A tryptophan in a loop of the target marked the site we are looking at, next to a helical surface with exposed leucines. The target was a DUF732 domain-containing protein from Mycobacterium, and the binder was a nanobody. Every structure and every effect on binding here came from a computer model's assessment of the interface, not from measurement.

The target sequence: MTAAVLAALILAPVARADQNDVAYLQELNALGLTPATLNLTSPAAEIGLAQRICLDLGPAGGGASPNELVTNMNRSFPNLDRNHLQLLVSEAVDHYCPNVLPRPLPWADPCYGGPASVDQQGEYQCRSSQ

The starting nanobody: QVQLQESGGGLVQAGGSLRLSCAASGNIARIILAGWYRQAPGKEREFVASITNEGNTLYADSVKGRFTISRDNAKNTVYLQMNSLKPEDTAVYYCAVYFYGRGRGRSLEIYWGQGTQVTVSS

A model of the two together, with the target as the first chain:
């Protein structure tokens, strides 16, 4: 990544980035996922973690499966259980890369990977497996 | 869809104890985490404690060692045992439950209780 790219990321439009970052951090705090709980130095590190999660799930990161990502994160965050790590990944994806996957994260998928359609209200309707 | 009923609040002297209860009813099968939150006058609502389906807990630093969150799955009830209470713990306490939504966005969704007052006198 060139210095110009890093400068552009640092100088991204402050108002929109700040509002999304604030919402993400507020939701993490409500779940008890604070810098202290995550053994991180700052809220900025929590944002950096979300950006890394999105990178790892996307094509540039090799498209790691979400379950593998949580398993690897558990090695880095041994004080957190799998459910809290799944919540962290869910919040990161929701705020920073909502379209990174074609389906919801496996633990959030109401159809558990099975056949599904989306109705006019935007809700998943699960079809029976045959 | 989910209804939450808090109970157990009241007036207590500093150093005392209270046990809050939060009973959940309705469509509760998809609840993944329950938590306790509090709001003191003039302040924002803050996280107190949470517990997952599997019994894993997190606590705010201000309550660690004094408060214990627990769950009775048979009764669909979450408890907050509050010991060594301080005047700073005075607040309305809310329970909340989280679940994953079924719509596009697939964000966490939350249902809140109506709150129960806890008052700790000096």

Numbering runs sequentially along each chain, without an antibody scheme. At the start, the nanobody's CDR3 lay across the target's Leu87, Trp107 and Pro110 and reached the strand at Gly122 and Tyr124. CDR2 met the target's Asp81, Asn83 and His84, while the framework rested on its Ala30, Leu31 and Gly32. Each candidate was made from the best design so far, the template, and compared with it. Mutations are always in the nanobody.

## Gly101Tyr and Leu108Ile

In CDR3, Gly101 grazed the target's Ala108, while Leu108 lay against its Leu31, Leu87 and Glu91. With both replaced, the candidate came out far behind in the prediction and had no reliable pose. A bulky ring may have crowded the loop, or isoleucine's branching may have spoiled the leucine contacts; we cannot tell which.

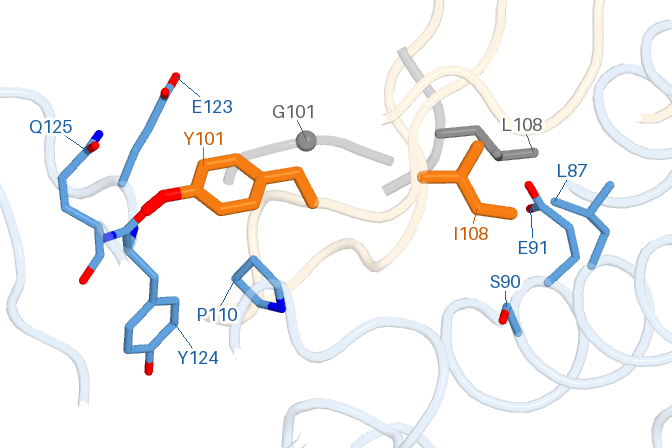
Leu108Ile and Gly101Tyr near the target's Leu87, Glu91 and Pro110, with old side chains in gray, new ones in orange and target residues in blue. Here and below, any dashes link polar atoms that lie close in one sampled model; the discussion ignores those that don't recur across predictions.

## Tyr100His and Gly103Tyr

Tyr100 rested on the target's Leu87, Trp107 and Ala108, and Gly103 skimmed its strand from Gly122 to Tyr124. The prediction came out about level, so the template stayed. Histidine kept only Ala108, but the new tyrosine leaned on Gly122 and Glu123, and the nanobody's Arg30 reached the target's Tyr112. Gains and losses may have cancelled.

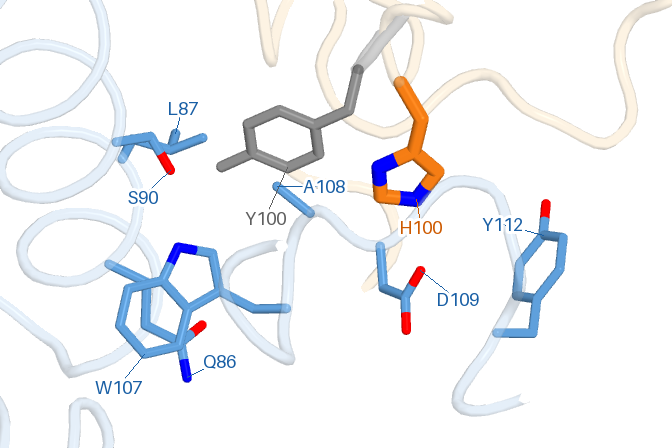
Tyr100His beside the target's Leu87, Trp107 and Ala108.

## Arg102Tyr

Arg102 sat on the target's Pro110 and hydrogen-bonded to the backbone of Tyr124. This mutation came out ahead in the prediction and entered the template. Tyrosine kept the proline contact, and in CDR2, Ser50 gained a hydrogen bond to the target's Leu31 backbone and Thr52 to its Asp81. An uncharged side chain may suit this spot better, though the local contacts do not explain the gain.

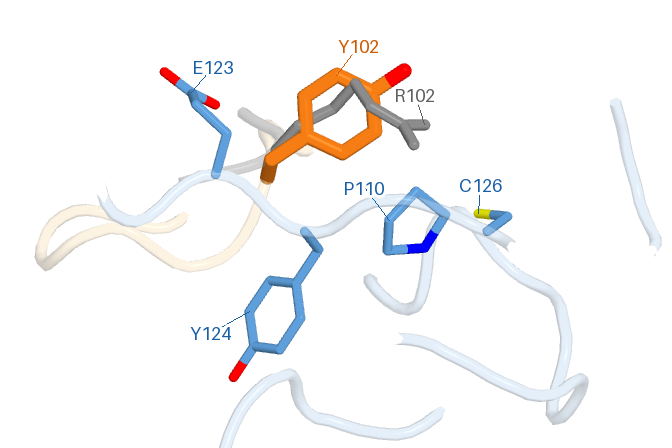
Arg102Tyr with the target's Pro110 and Tyr124.

## Asn53Gln and Asn56Leu

Now to CDR2. Asn53 hydrogen-bonded to the target's Asn83, while Asn56 bonded to His84 and the backbone of Asn79 and Asp81, and also touched Leu80. In the prediction, the candidate came out far behind, with no dependable placement. Both side chains grew, and leucine offers no side-chain hydrogen bonds, so either could have upset this polar corner.

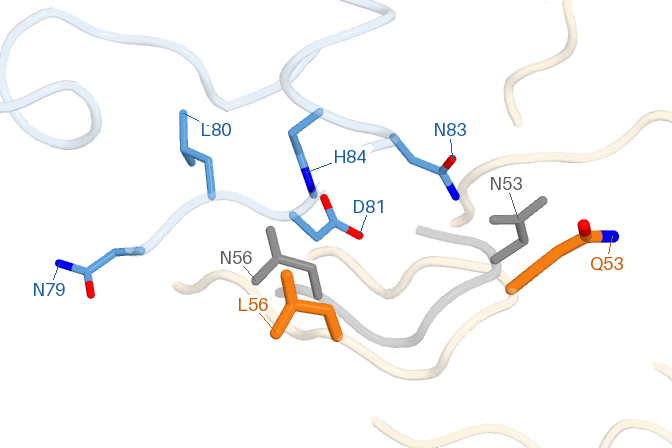
Asn56Leu and Asn53Gln near the target's Asp81, Asn83 and His84.

## Ser50Asp and Tyr100Arg

Ser50 bonded to the backbone of the target's Leu31, and Tyr100 covered its Leu87, Trp107 and Ala108. This pair came out a long way behind in the prediction, and the model could not settle on a complex. Each mutation put a charge beside nonpolar residues, where shedding water was probably costly.

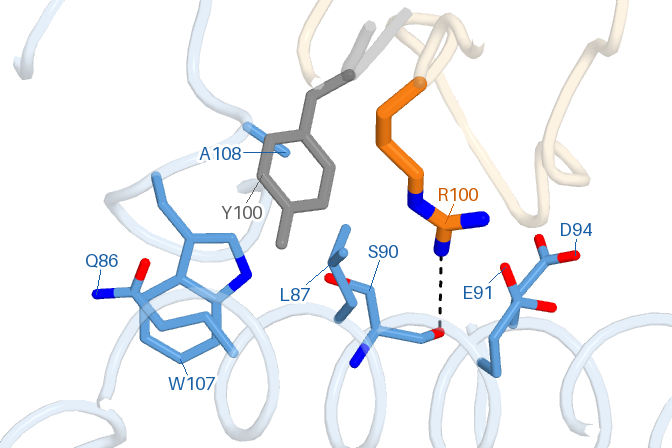
Tyr100Arg among the target's Leu87, Trp107 and Ala108.

## Asn56Gly and Leu58Ile

Asn56 engaged the target from Asn79 to Asp81 and at His84; Leu58 lay on its Gly32, Thr37, Leu80 and His84. The candidate came out ahead in the prediction, and both mutations were carried forward.

Isoleucine kept the same partners, while glycine held Asp81 through its backbone alone. The nanobody's Glu54 gained hydrogen bonds to the target's Arg82 and Asn83, although Asn53 lost its bond to Asn83. Glycine may have let the loop reseat, but neither mutation was tested alone.

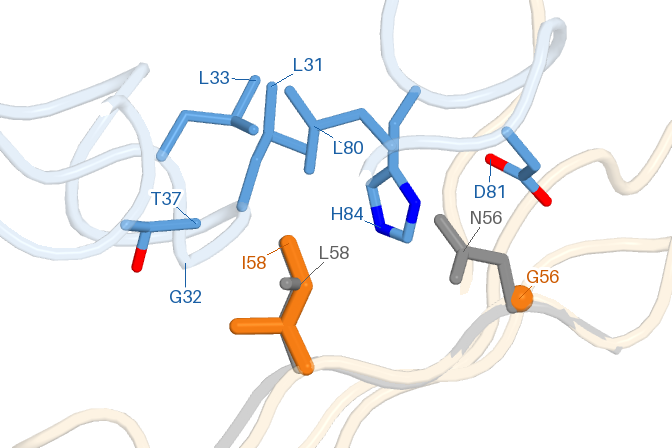
Leu58Ile and Asn56Gly against the target's Gly32, Thr37, Leu80, Asp81 and His84.

## Arg30Lys and Ile58Pro

Arg30, in CDR1, leaned on the target's Pro110, and Ile58 occupied the patch around its Thr37 and Leu80. Changing them left the candidate far behind in the prediction, without a credible pose. Proline could have distorted the nanobody's strand, although the loss of arginine may also have mattered.

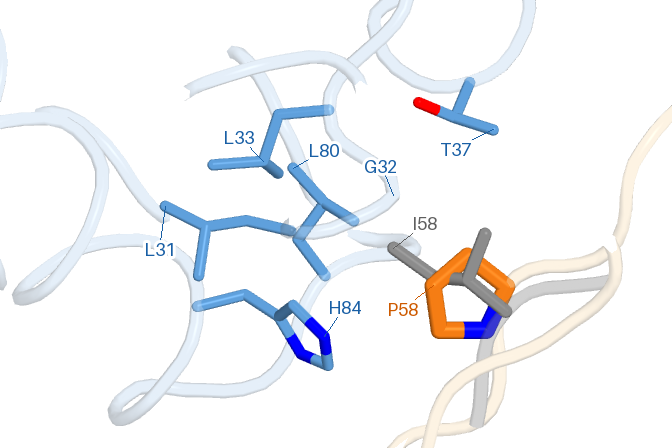
Ile58Pro near the target's Gly32, Thr37, Leu80 and His84.

## Arg30Leu and Gly56Tyr

Here Arg30 was changed from the same position on the target's Pro110, along with Gly56, whose backbone bonded to its Asp81. The result came out far behind in the prediction, and no placement was trustworthy. Tyrosine may be too large for this turn, but once again arginine was removed at the same time.

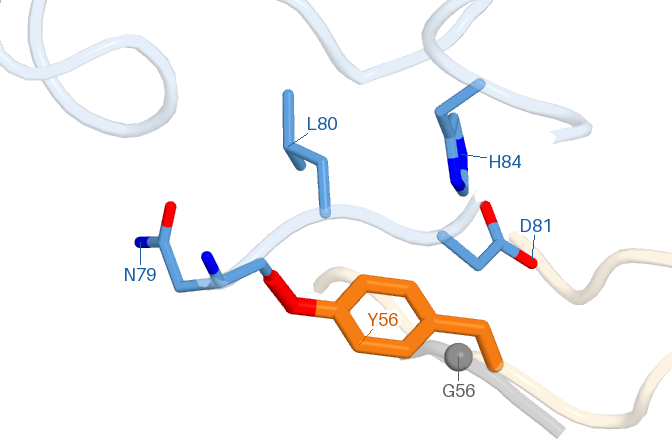
Gly56Tyr beside the target's Leu80, Asp81 and His84.

## Thr52Asp and Ile58Lys

Thr52 hydrogen-bonded to the target's Asp81 and touched Asn83 and His84, while Ile58 covered its Gly32, Thr37, Leu80 and His84. This candidate came out far behind the template in the prediction, its pose uncertain. Aspartate would face another acid, and lysine would bring charge to a largely nonpolar contact. Either might account for the loss.

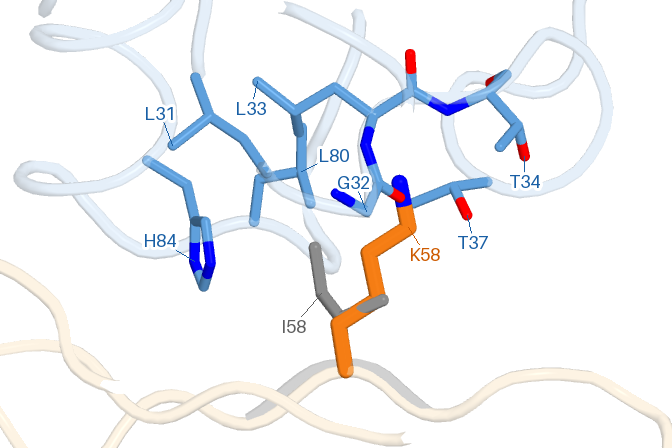
Ile58Lys with the target's Gly32, Thr37, Leu80 and His84.

## Gly101Lys and Tyr102Thr

Gly101 only brushed the target's Ala108. Tyr102 lay on its Pro110 and paired with Tyr124, backbone to backbone. The two designs came out roughly even in the prediction, and the template was kept. Lysine remained marginal to the interface, while threonine traded tyrosine's contacts for a hydrogen bond to Glu123. So a ring did not appear essential at 102, at least with this neighbour.

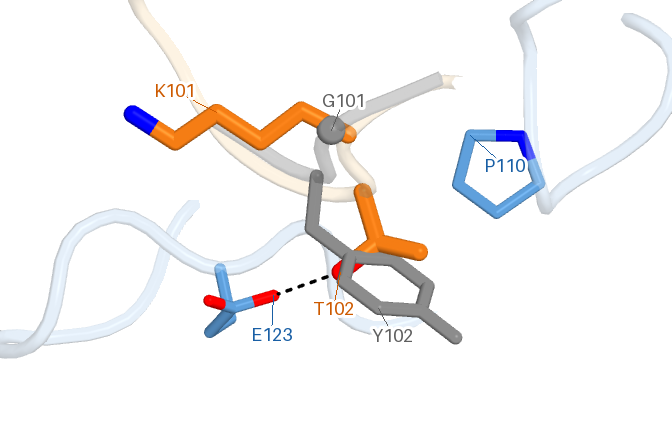
Tyr102Thr and Gly101Lys near the target's Pro110 and Glu123.

## Glu54Lys

Glu54 bonded to the target's Arg82 backbone and to Asn83, yet sat close to the like charge of Asp81. Reversing its charge came out far behind in the prediction. Lysine made only glancing contact with Asn83, and the hydrogen bonds were gone. Those bonds probably mattered more than the nearby acid, and a positive charge may also sit poorly near Arg82.

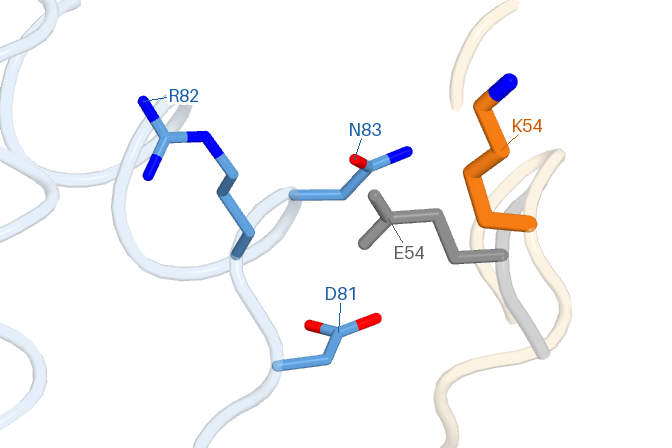
Glu54Lys beside the target's Asp81, Arg82 and Asn83.

## Arg106His

Arg106, in CDR3, had just a slight contact with the target's Asp94. With histidine, the prediction came out essentially unchanged, and the mutation was not kept. The ring reached the target's Val93, Pro104 and Leu105, bonding to the Leu105 backbone, and the nanobody's Arg104 bonded to the target's Asn99. Extra contacts evidently need not improve predicted binding.

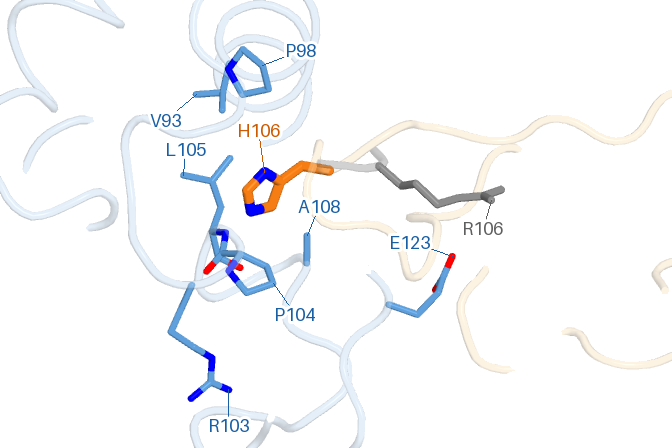
Arg106His near the target's Val93, Pro104 and Leu105.

## Phe99Lys and Tyr100Trp

Phe99 had no consistent partner on the target, whereas Tyr100 lay on its Leu87, Trp107 and Ala108. Together these mutations came out ahead in the prediction and joined the template.

Tryptophan kept those partners, added Ser90 and hydrogen-bonded to the backbone of Trp107. The nanobody's Arg104 also bonded to the target's Asn99. Lysine found no lasting contact. A broader ring with a hydrogen-bond donor plausibly suited this patch, though an indirect contribution from lysine remains possible.

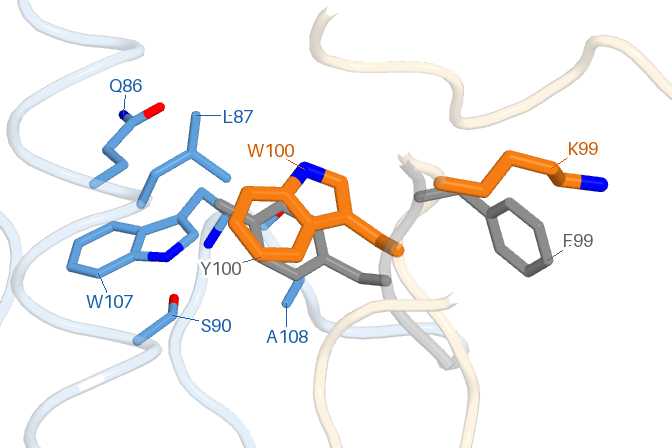
Tyr100Trp and Phe99Lys with the target's Leu87, Ser90, Trp107 and Ala108.

## Leu33Asp and Glu54Lys

The nanobody's Leu33 nestled against the target's Leu31 and Leu87, and Glu54 held its Arg82 and Asn83. The candidate came out far behind in the prediction, with no convincing complex. Aspartate between leucines would probably be unfavorable, but Glu54Lys had already done badly alone and could explain the result.

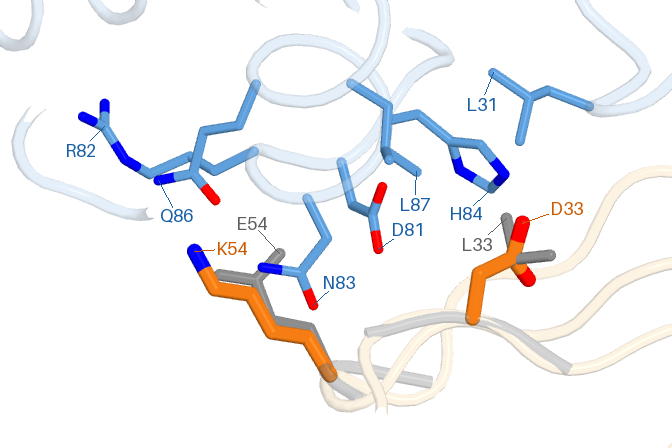
Glu54Lys and Leu33Asp near the target's Leu31, Arg82, Asn83 and Leu87.

## Glu54Ser and Tyr98Phe

Glu54 was bonded to the target's Arg82 and Asn83, and Tyr98 rested on its Leu31. This combination came out level in the prediction, leaving the template in place. Serine hydrogen-bonded to Asp81 and Asn83, and phenylalanine touched Ala30 as well as Leu31, while the nanobody's Leu108 lost contact with the target's Glu91. Position 54 seemed to need suitable hydrogen bonding more than a negative charge.

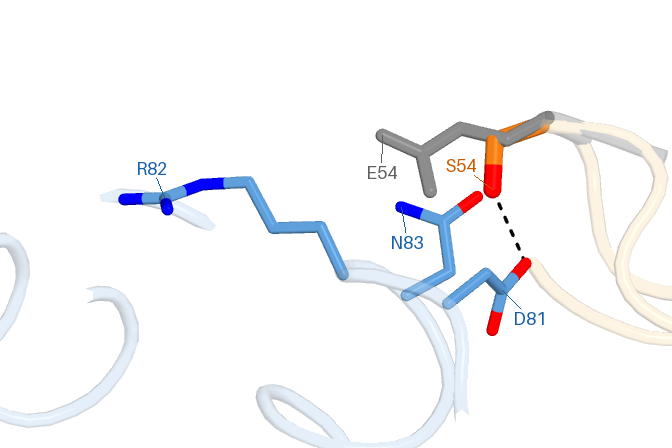
Glu54Ser beside the target's Asp81, Arg82 and Asn83.

## Gly56Ala and Tyr102Phe

Gly56 bonded through its backbone to the target's Asp81, and Tyr102 met its Pro110 and Tyr124. Neither candidate nor template came out clearly ahead in the prediction, so the template stood. Alanine touched Asp81 without the hydrogen bond, and phenylalanine preserved tyrosine's contacts. A methyl group at 56 looked tolerable, and the hydroxyl at 102 dispensable.

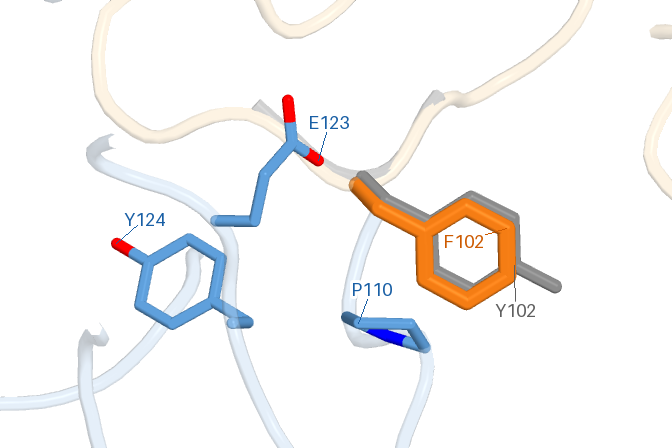
Tyr102Phe with the target's Pro110, Glu123 and Tyr124.

## What this target wants

The best design carried Asn56Gly, Leu58Ile, Phe99Lys, Tyr100Trp and Arg102Tyr. It came out far ahead of the start in the prediction, with a confidently modelled interface.

Its sequence: QVQLQESGGGLVQAGGSLRLSCAASGNIARIILAGWYRQAPGKEREFVASITNEGGTIYADSVKGRFTISRDNAKNTVYLQMNSLKPEDTAVYYCAVYKWGYGRGRSLEIYWGQGTQVTVSS

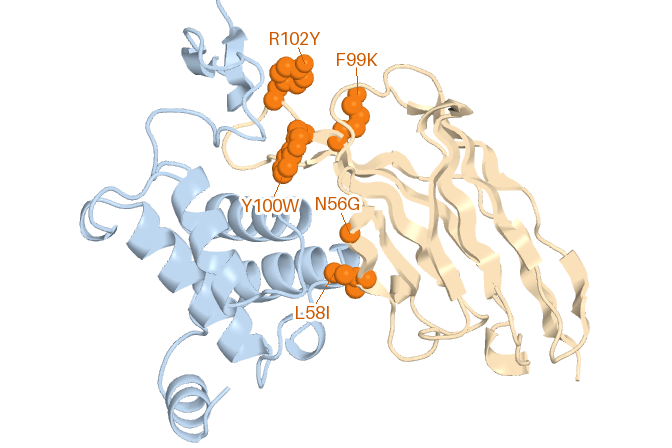
The whole final complex, with the target in pale blue, the nanobody in pale orange and side chains that differ from the start as orange spheres.

The predictions favor nonpolar cover for the target's Leu31 and Leu87, supplied here by the nanobody's Ile32, Leu33, Phe47, Tyr98 and Leu108. They favor a large aromatic at 100 against the target's Trp107, with tryptophan in the best design. At 102, near the target's Pro110 and Tyr124, they favor an uncharged residue over arginine.

In CDR2, they favor hydrogen bonds to the target's Asp81 through Asn83, with threonine at 52, glutamate or serine at 54, and a small residue at 56. An aliphatic side chain at 58 suits the patch by the target's Thr37 and His84.

The clearest thing to avoid is lysine at 54. The other warnings come from paired mutations and are less certain: charges at 33, 50, 52, 58 or 100, bulk at 56, proline at 58, and replacing Arg30.